# A nanobody against a YCII-related domain

The target is a YCII-related domain-containing protein from Pseudomonadota: MPFSAPYVLIASMDVALEHERLFNEIYDEHAAHLASVPGVRKVTRMKGQPFRIRIGGELVPMPEPDPIYTAIYEIDDPKVLESEAWAEACEAGRWASEIRQHTRNRKHHIYKISPSEREFSILHTITY

The starting nanobody, numbered sequentially along its chain: EVQLVESGGGLVQAGGSLRLSCVASGITVSTSSLAWYRQPPGNERDWVATIFRRFATYADSVKGRFTVSRDNAKNTLYLQMNSLEPEDTATYYCWDVLKKIWGQGTLVTVSS

Co-folded model of the target and the binder:
Amino acid sequence: MPFSAPYVLIASMDVALEHERLFNEIYDEHAAHLASVPGVRKVTRMKGQPFRIRIGGELVPMPEPDPIYTAIYEIDDPKVLESEAWAEACEAGRWASEIRQHTRNRKHHIYKISPSEREFSILHTITY
Amino acid sequence: EVQLVESGGGLVQAGGSLRLSCVASGITVSTSSLAWYRQPPGNERDWVATIFRRFATYADSVKGRFTVSRDNAKNTLYLQMNSLEPEDTATYYCWDVLKKIWGQGTLVTVSS
């Protein structure tokens, strides 16, 4: 299912290699708290991958993203990120004490989701 | 191991009230992110409410009628349901957001 919220926050970062397993465990806890904040609809975590793509008749290699870890937050409004609930969820659990200091290269961006008329897909068989 | 056990469902007339309980073990309710879902007969599970610390969020269809609360001493999450309507008929589930564990559910039937 594509995004159901009007906005997405794309939060990306790297982690020191020796802490990667702990990072993923604690980030799952962190994400669950953030998903429970009023105005957050869904949180999805992912790790970037390199790939190849055909462009102009050529198969072009593309590097993995920089930073490599991304969490996508589907949110009702950018003001959710200014809320007291968001602030408390950010500090809840083991994130702030055990893993935050091992993360680096933070790049966070927010996007407004385009109206539905700018969505294109082959959704169904049309029956007349 | 995490277990969630719902209770308090039953048959109630429209306009009535019920309080559902979700007794937890293996987690601490006061520090957990927990939710209520419901599954109407023959339908998918629908989100009802979520609680994180003092912050609660409700589906539009239940705002003003349903209230989530906790009793930390009993490690229990509650759903107080007021002004019940036949459309509230469903099996109600407690859910742990982090552990992704469901309870067994408790049936609420609202008759007209």
């Amino acid at each position: 299912m594509p995004f159901s919220a009007p906005y997405v926050l794309i939060a990306s970062m790297d982690v020191a290699l020796e802490h990667e397993r702990l990072f993923n465990e604690i980030y799952d806890e962190h994400a669950a708290h953030l998903a429970s904040v009023p105005g957050v609809r869904k949180v999805t975590r992912m790790k970037g991958q390199p790939f190849r793509i055909r462009i102009g008749g050529e198969l072009v290699p593309m590097p993995e993203p920089d930073p490599i870890y991304t969490a996508i937050y589907e949110i009702d409004d950018p003001k959710v990120l200014e809320s007291e609930a968001w602030a408390e969820a950010c500090e809840a659990g083991r994130w702030a004490s055990e893993i935050r200091q091992h993360t680096r290269n933070r790049k966070h961006h927010i996007y407004k989701i385009s109206p539905s008329e700018r969505e294109f897909s082959i959704l169904h068989t049309i029956t007349y | 191991e995490v277990q969630l056990v719902e209770s308090g469902g039953g048959l109630v007339q429209a306009g009535g009230s019920l309080r559902l309980s979700c007794v937890a073990s293996g987690i601490t309710v006061s520090t957990s992110s927990l939710a209520w879902y419901r599954q109407p007969p023959g339908n998918e599970r629908d989100w009802v409410a979520t609680i994180f610390r003092r912050f609660a969020t409700y589906a539009d269809s239940v705002k003003g009628r349903f209230t989530v609360s906790r009793d930390n001493a009993k490690n229990t999450l509650y759903l107080q349901m007021n002004s019940l309507e036949p459309e509230d008929t469903a099996t109600y589930y407690c859910w742990d957001v982090l552990k992704k564990i469901w309870g067994q559910g408790t049936l609420v039937t609202v008759s007209s």

Nothing here was measured; every structure and every effect is predicted.

## Around the target's Ala32, His33 and Ser36

If Ser33Tyr and Phe52Ile were made in the starting nanobody, our first parent, binding would probably be compromised. In the parent, Ser33 in CDR1 hydrogen-bonds to the target's His33 and Ser36, while Phe52 in CDR2 lies against those residues and Glu88, Ala89 and Ala92. The mutant has no reliable pose, and either crowding at 33 or the missing ring at 52 could be responsible.

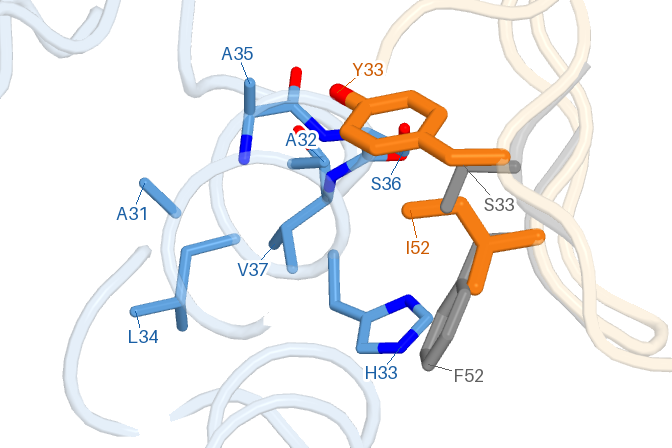
Ser33Tyr and Phe52Ile on the parent's pose near target His33 and Ser36, with old side chains gray, new ones orange and target residues blue. Here and below, any dashes link polar atoms that lie close in one sampled model; the text goes by what most predictions agree on, which may be fewer bonds.

What Leu98Gly produces is weaker predicted binding. The parent's Leu98, in CDR3, rests on the target's Asp28, Glu29 and Ala32. Glycine removes that side chain and frees the backbone, which may be why the mutant cannot be placed with confidence.

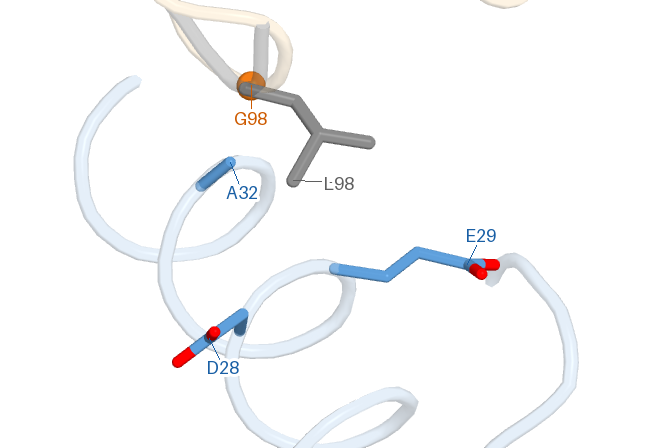
Leu98Gly on the parent's pose, beside target Asp28, Glu29 and Ala32.

The calculation places Ser33Gly with Arg53Phe below the parent, and leaves its pose uncertain. Glycine lacks the hydroxyl of Ser33, and phenylalanine cannot make the salt bridge from Arg53 in CDR2 to the target's Glu88. Either loss could matter.

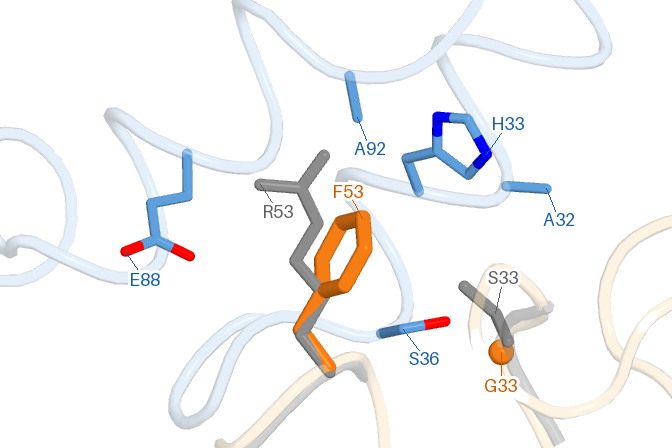
Ser33Gly and Arg53Phe with target His33, Ser36 and Glu88.

With the parent as the baseline, Thr50Ser plus Phe52Asn lowers predicted affinity. Thr50 in CDR2 leans on the target's Ser36, as does Phe52. Both replacements shed nonpolar surface, a plausible reason why no dependable pose emerges.

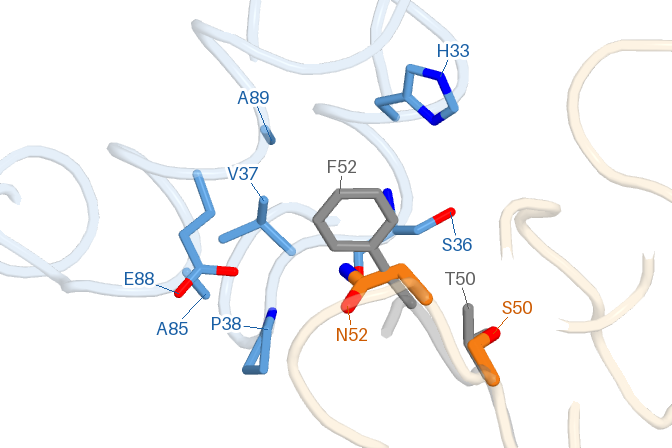
Thr50Ser and Phe52Asn on the parent's pose, near target Ser36, Glu88 and Ala89.

Here's the takeaway for Leu98Val: predicted binding improves greatly, and this mutant becomes the parent. Valine keeps the target's Glu29 and Ala32 but exchanges Asp28 for His33. I infer that its short, branched side chain sits more snugly against this helix than leucine does.

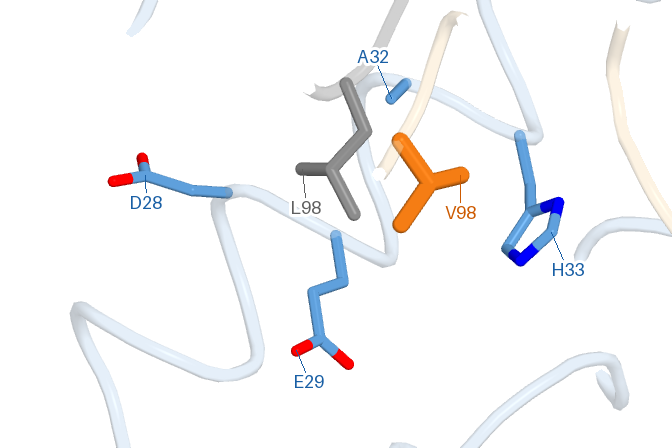
Leu98Val with target Asp28, Glu29, Ala32 and His33.

## Nanobody positions 55, 97 and 98

Predicted binding under Phe55Met and Val98Glu is severely impaired, with no credible pose. The parent's Phe55, in CDR2, covers the target's Pro38, Glu84, Ala85 and Glu88, and methionine replaces that flat ring with a flexible chain. Glutamate at 98 would also bring negative charge near the target's Glu29. The two effects cannot be separated.

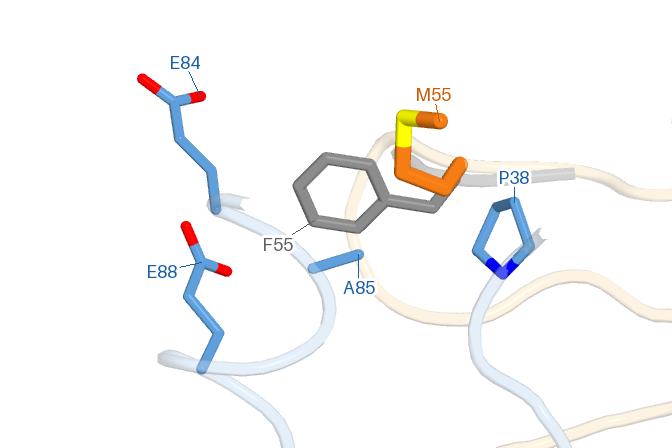
Phe55Met on the parent's pose, beside target Pro38, Glu84, Ala85 and Glu88.

If Phe55Tyr and Val97Tyr were made, binding would probably be improved, so both are carried forward. Tyr55 keeps the phenylalanine's packing and adds a hydrogen bond to the target's Glu88. In CDR3, Val97 reached only the target's Ala32, whereas Tyr97 extends over Ala35 and Ser36 too. Such small residues leave room for a ring to lie along the helix, though either tyrosine might account for the gain.

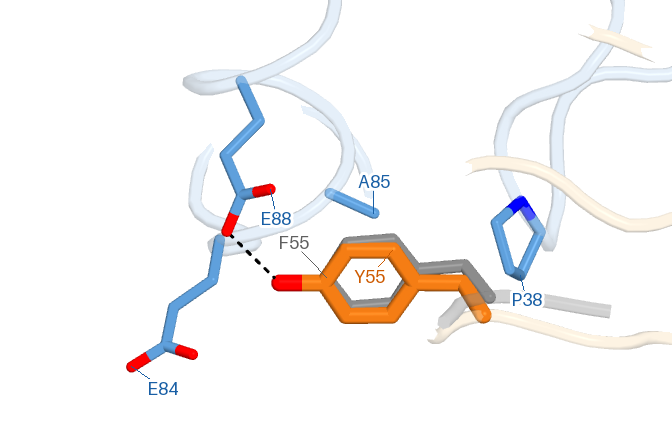
Phe55Tyr with target Pro38, Glu84, Ala85 and Glu88.

What Val98Phe produces is much weaker predicted binding. The ring still meets the target's Glu29 and His33 but loses Ala32, and elsewhere the nanobody's Phe52 loses the target's Ala92. A poor fit at 98 seems to disturb the seating of the whole nanobody.

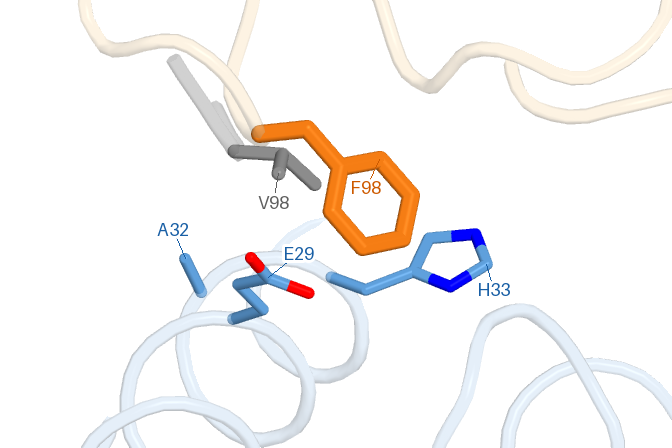
Val98Phe with target Glu29, Ala32 and His33.

The calculation puts Val98Ser far below the parent and gives no trustworthy pose. Serine is small and polar, so it presumably cannot replace the valine methyl groups lying against the target's Glu29, Ala32 and His33.

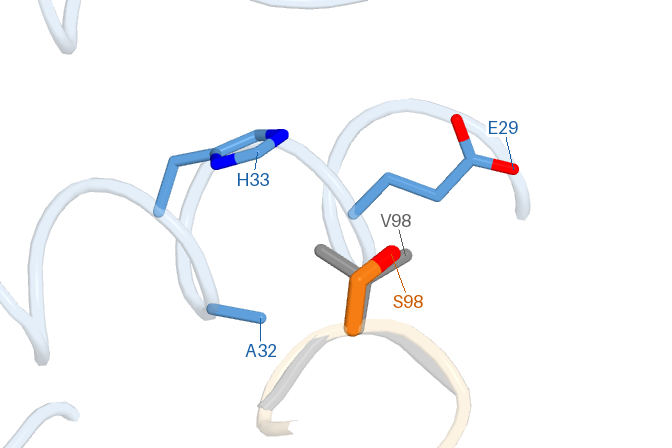
Val98Ser on the parent's pose, beside target Glu29, Ala32 and His33.

Relative to the parent, Tyr97Val with Val98Ser sharply lowers predicted affinity, again without a settled pose. The ring over the target's Ala32, Ala35 and Ser36 is gone, but Val98Ser was already very damaging alone, so we learn little about 97.

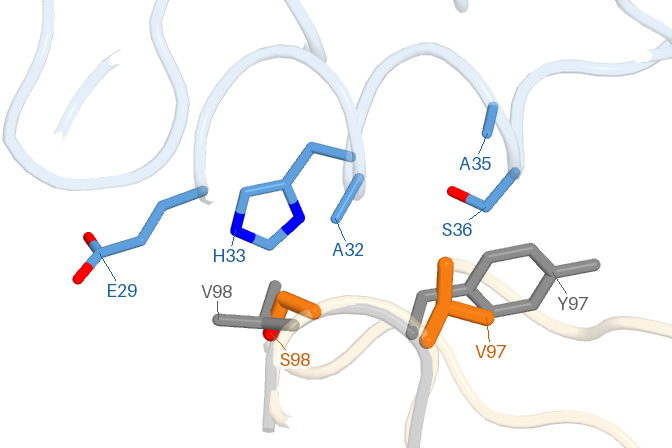
Tyr97Val and Val98Ser on the parent's pose, along the target from Glu29 to Ser36.

## CDR1 and the CDR2 face

The takeaway for Ser33Asn is that predicted binding deteriorates badly, and the pose becomes unreliable. Asparagine can form hydrogen bonds, but it is longer and bulkier than serine. Pairing with the target's His33 and Ser36 probably depends on a short side chain with precise geometry.

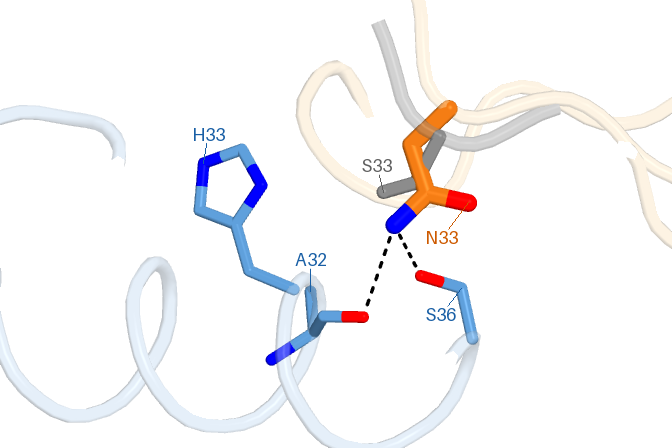
Ser33Asn with target Ala32, His33 and Ser36.

Under Thr50Val and Tyr55Asp, predicted binding is heavily impaired, and the nanobody cannot be placed reliably. Valine keeps threonine's shape beside the target's Ser36 but lacks its hydroxyl. Aspartate looks the harsher change, removing the ring and putting acid near the target's Glu84 and Glu88, although this pair cannot establish that.

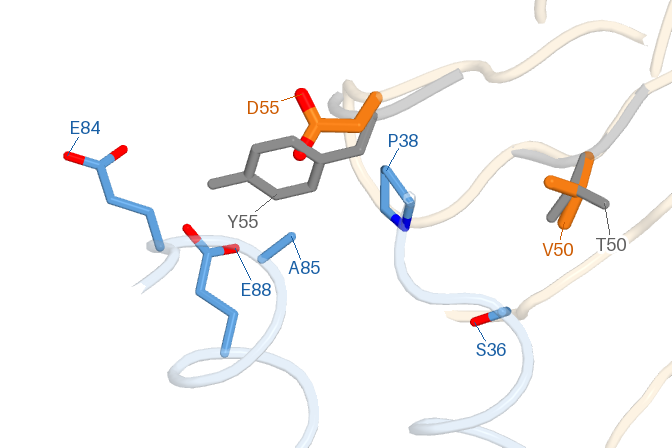
Thr50Val and Tyr55Asp on the parent's pose, near target Ser36, Pro38, Glu84 and Glu88.

If Thr50Arg and Phe52His were made, binding would probably be severely compromised. In this parent, Thr50 meets the target's Ser36, and Phe52 lies on Glu88, Ala89 and Ala92. Arginine may be too long for its site, and histidine too polar for the alanines; with no convincing pose, both remain conjecture.

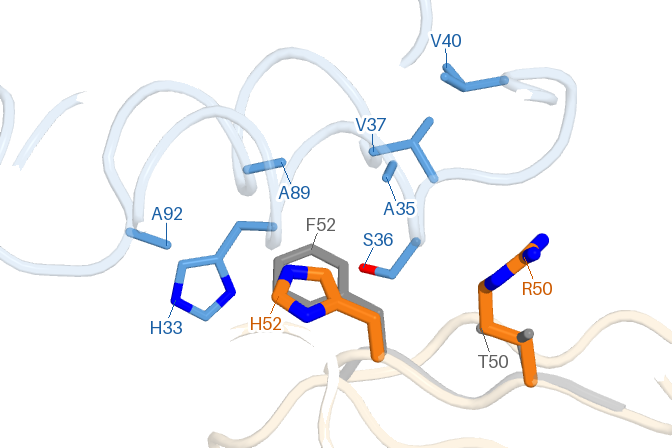
Thr50Arg and Phe52His on the parent's pose, near target Ser36, Ala89 and Ala92.

What Ala56Pro with Thr57Ser produces is tighter predicted binding, and this pair in CDR2 joins the parent. Ala56 had no consistent target contact, and Pro56 only grazes the target's Pro38, which Ser57 rests on just as threonine did. The nanobody's Phe52 also regains the target's Ser36. These modest differences hardly explain the gain; proline may steady the loop, but neither mutation was tried alone.

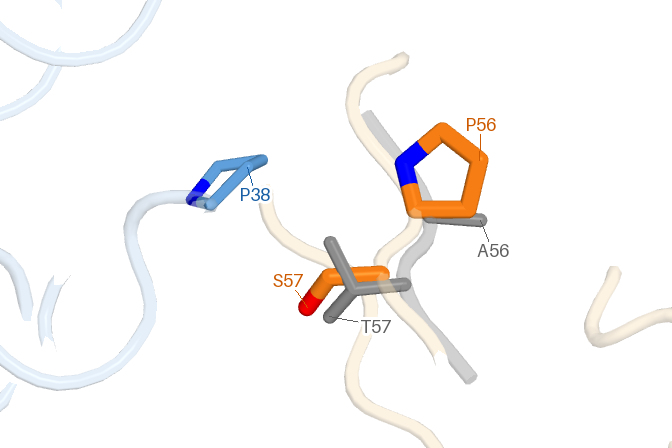
Ala56Pro and Thr57Ser beside target Pro38.

## Across the target's helices

The calculation ranks Thr31Asn with Tyr97Thr far below the parent. Position 31 in CDR1 only brushes the target's His33, before and after. Thr97 keeps the target's Ala32 but no longer reaches Ala35 or Ser36. That lost coverage is the likelier cause, though the asparagine cannot be excluded.

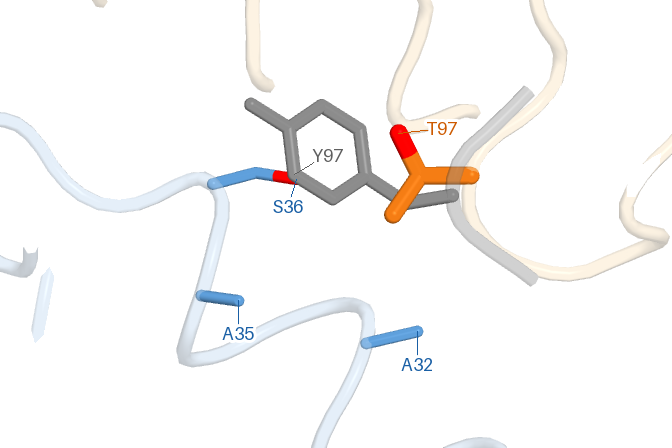
Tyr97Thr with target Ala32, Ala35 and Ser36.

Against the parent, Arg54Lys plus Val98Trp lowers predicted affinity. Arg54 in CDR2 forms salt bridges with the target's Glu84 and Glu88, whereas lysine, despite the same charge, scarcely reaches Glu88. Arginine's broad guanidinium group may be better at spanning the two. Trp98 keeps the target's Glu29 and Ala32 but loses His33, so both mutations are suspects. The drop is milder than for Val98Phe in the previous parent, so bulk alone is unlikely to explain position 98.

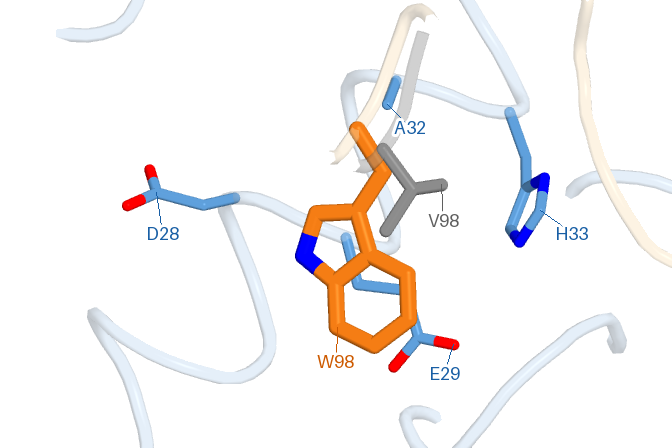
Val98Trp with target Asp28, Glu29, Ala32 and His33.

Here's the takeaway for Phe52Glu with Tyr55Trp: predicted binding deteriorates steeply, leaving no dependable pose. Glutamate puts a charge where Phe52 covered the target's Ser36, Glu88, Ala89 and Ala92. Tryptophan remains aromatic but is larger and lacks the tyrosine hydroxyl available to Glu88. Its own effect stays unknown.

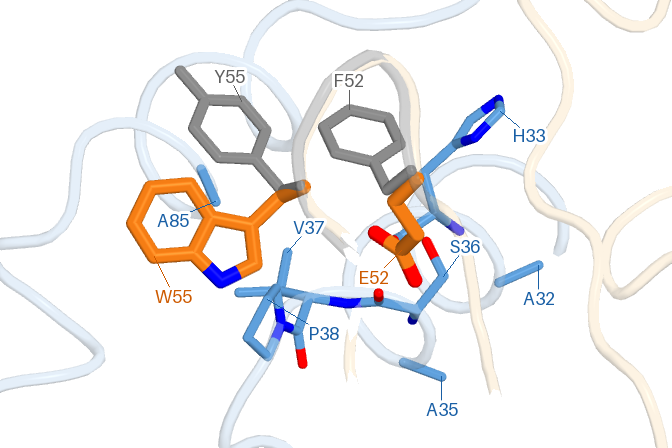
Phe52Glu and Tyr55Trp on the parent's pose, near target Ser36, Pro38 and Ala85.

Predicted binding under Phe52Lys and Arg53Lys is greatly impaired, and the pose is uncertain. The parent's Arg53 both lies against the target's Glu88 and pairs with its charge. Lysine keeps the charge at 53 and adds one at 52, but that apparently cannot make up for losing the ring, the guanidinium group, or both.

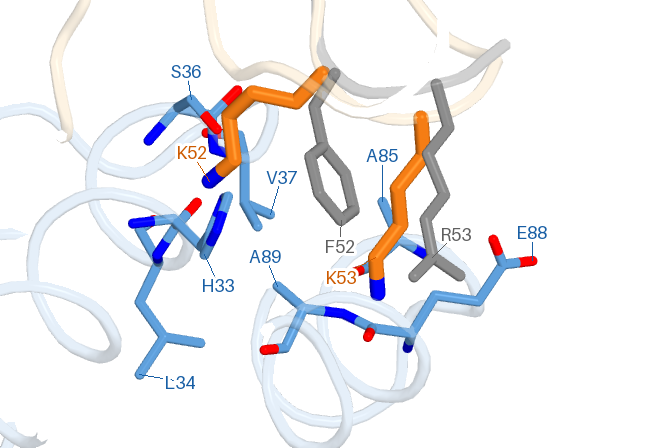
Phe52Lys and Arg53Lys on the parent's pose, near target Ser36, Glu88 and Ala89.

If Tyr55Asp were made alone, binding would probably be severely compromised. No reliable pose remains once the ring over the target's Pro38 and Ala85 gives way to a carboxylate, which Glu84 and Glu88 would be expected to repel. This mutation could therefore explain the earlier loss alongside Thr50Val, leaving that valine's effect unresolved.

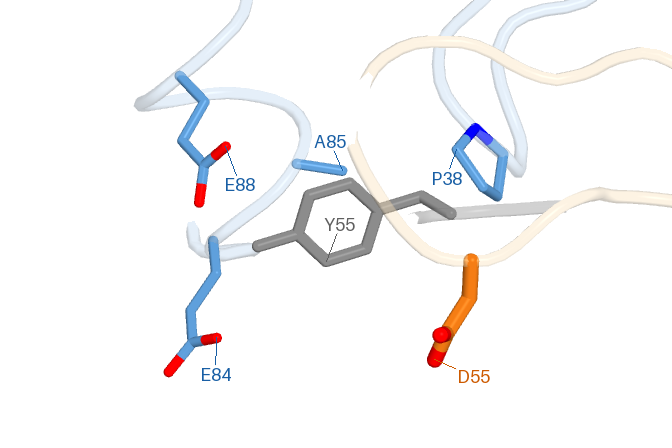
Tyr55Asp on the parent's pose, beside target Pro38, Glu84, Ala85 and Glu88.

## What the target wants

The best design carries Phe55Tyr, Ala56Pro, Thr57Ser, Val97Tyr and Leu98Val. It has a confidently modelled interface and is predicted to bind far better than the start: EVQLVESGGGLVQAGGSLRLSCVASGITVSTSSLAWYRQPPGNERDWVATIFRRYPSYADSVKGRFTVSRDNAKNTLYLQMNSLEPEDTATYYCWDYVKKIWGQGTLVTVSS

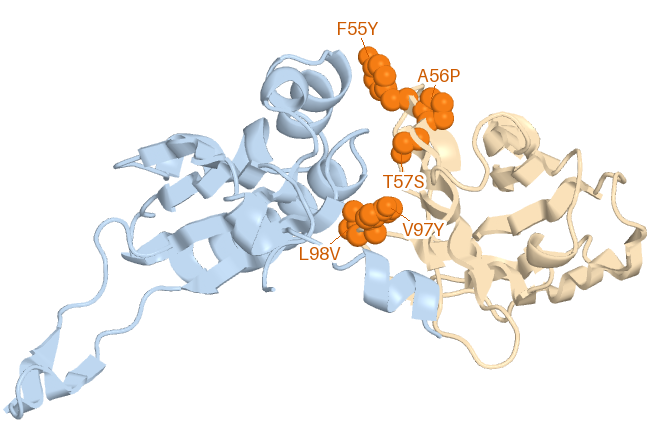
The final complex, with the target pale blue, the nanobody pale orange and side chains that differ from the start as orange spheres.

Along the target's helix from Glu29 to Ser36, the predictions favor a compact hydrophobic valine at nanobody position 98 and a small hydrogen-bonding serine at 33, the preferences best supported by single mutations. They also favor tyrosine at 97, spread over the target's Ala32, Ala35 and Ser36, with Thr50 retained beside Ser36.

In CDR2, they favor aromatic rings and arginines: Phe52 over the target's Ala89 and Ala92, Tyr55 covering Pro38 and hydrogen-bonding to Glu88, and Arg53 and Arg54 facing the acidic patch of Glu84 and Glu88. The nanobody's Pro56 and Ser57 are favored as a pair. Evidence for most of these comes from double mutants, so individual contributions are less certain.

The predictions argue against aspartate at nanobody position 55, asparagine at 33, and glycine, serine or phenylalanine at 98. More tentatively, they discourage giving up the rings at 52 and 97, or assuming that lysine can stand in for either arginine.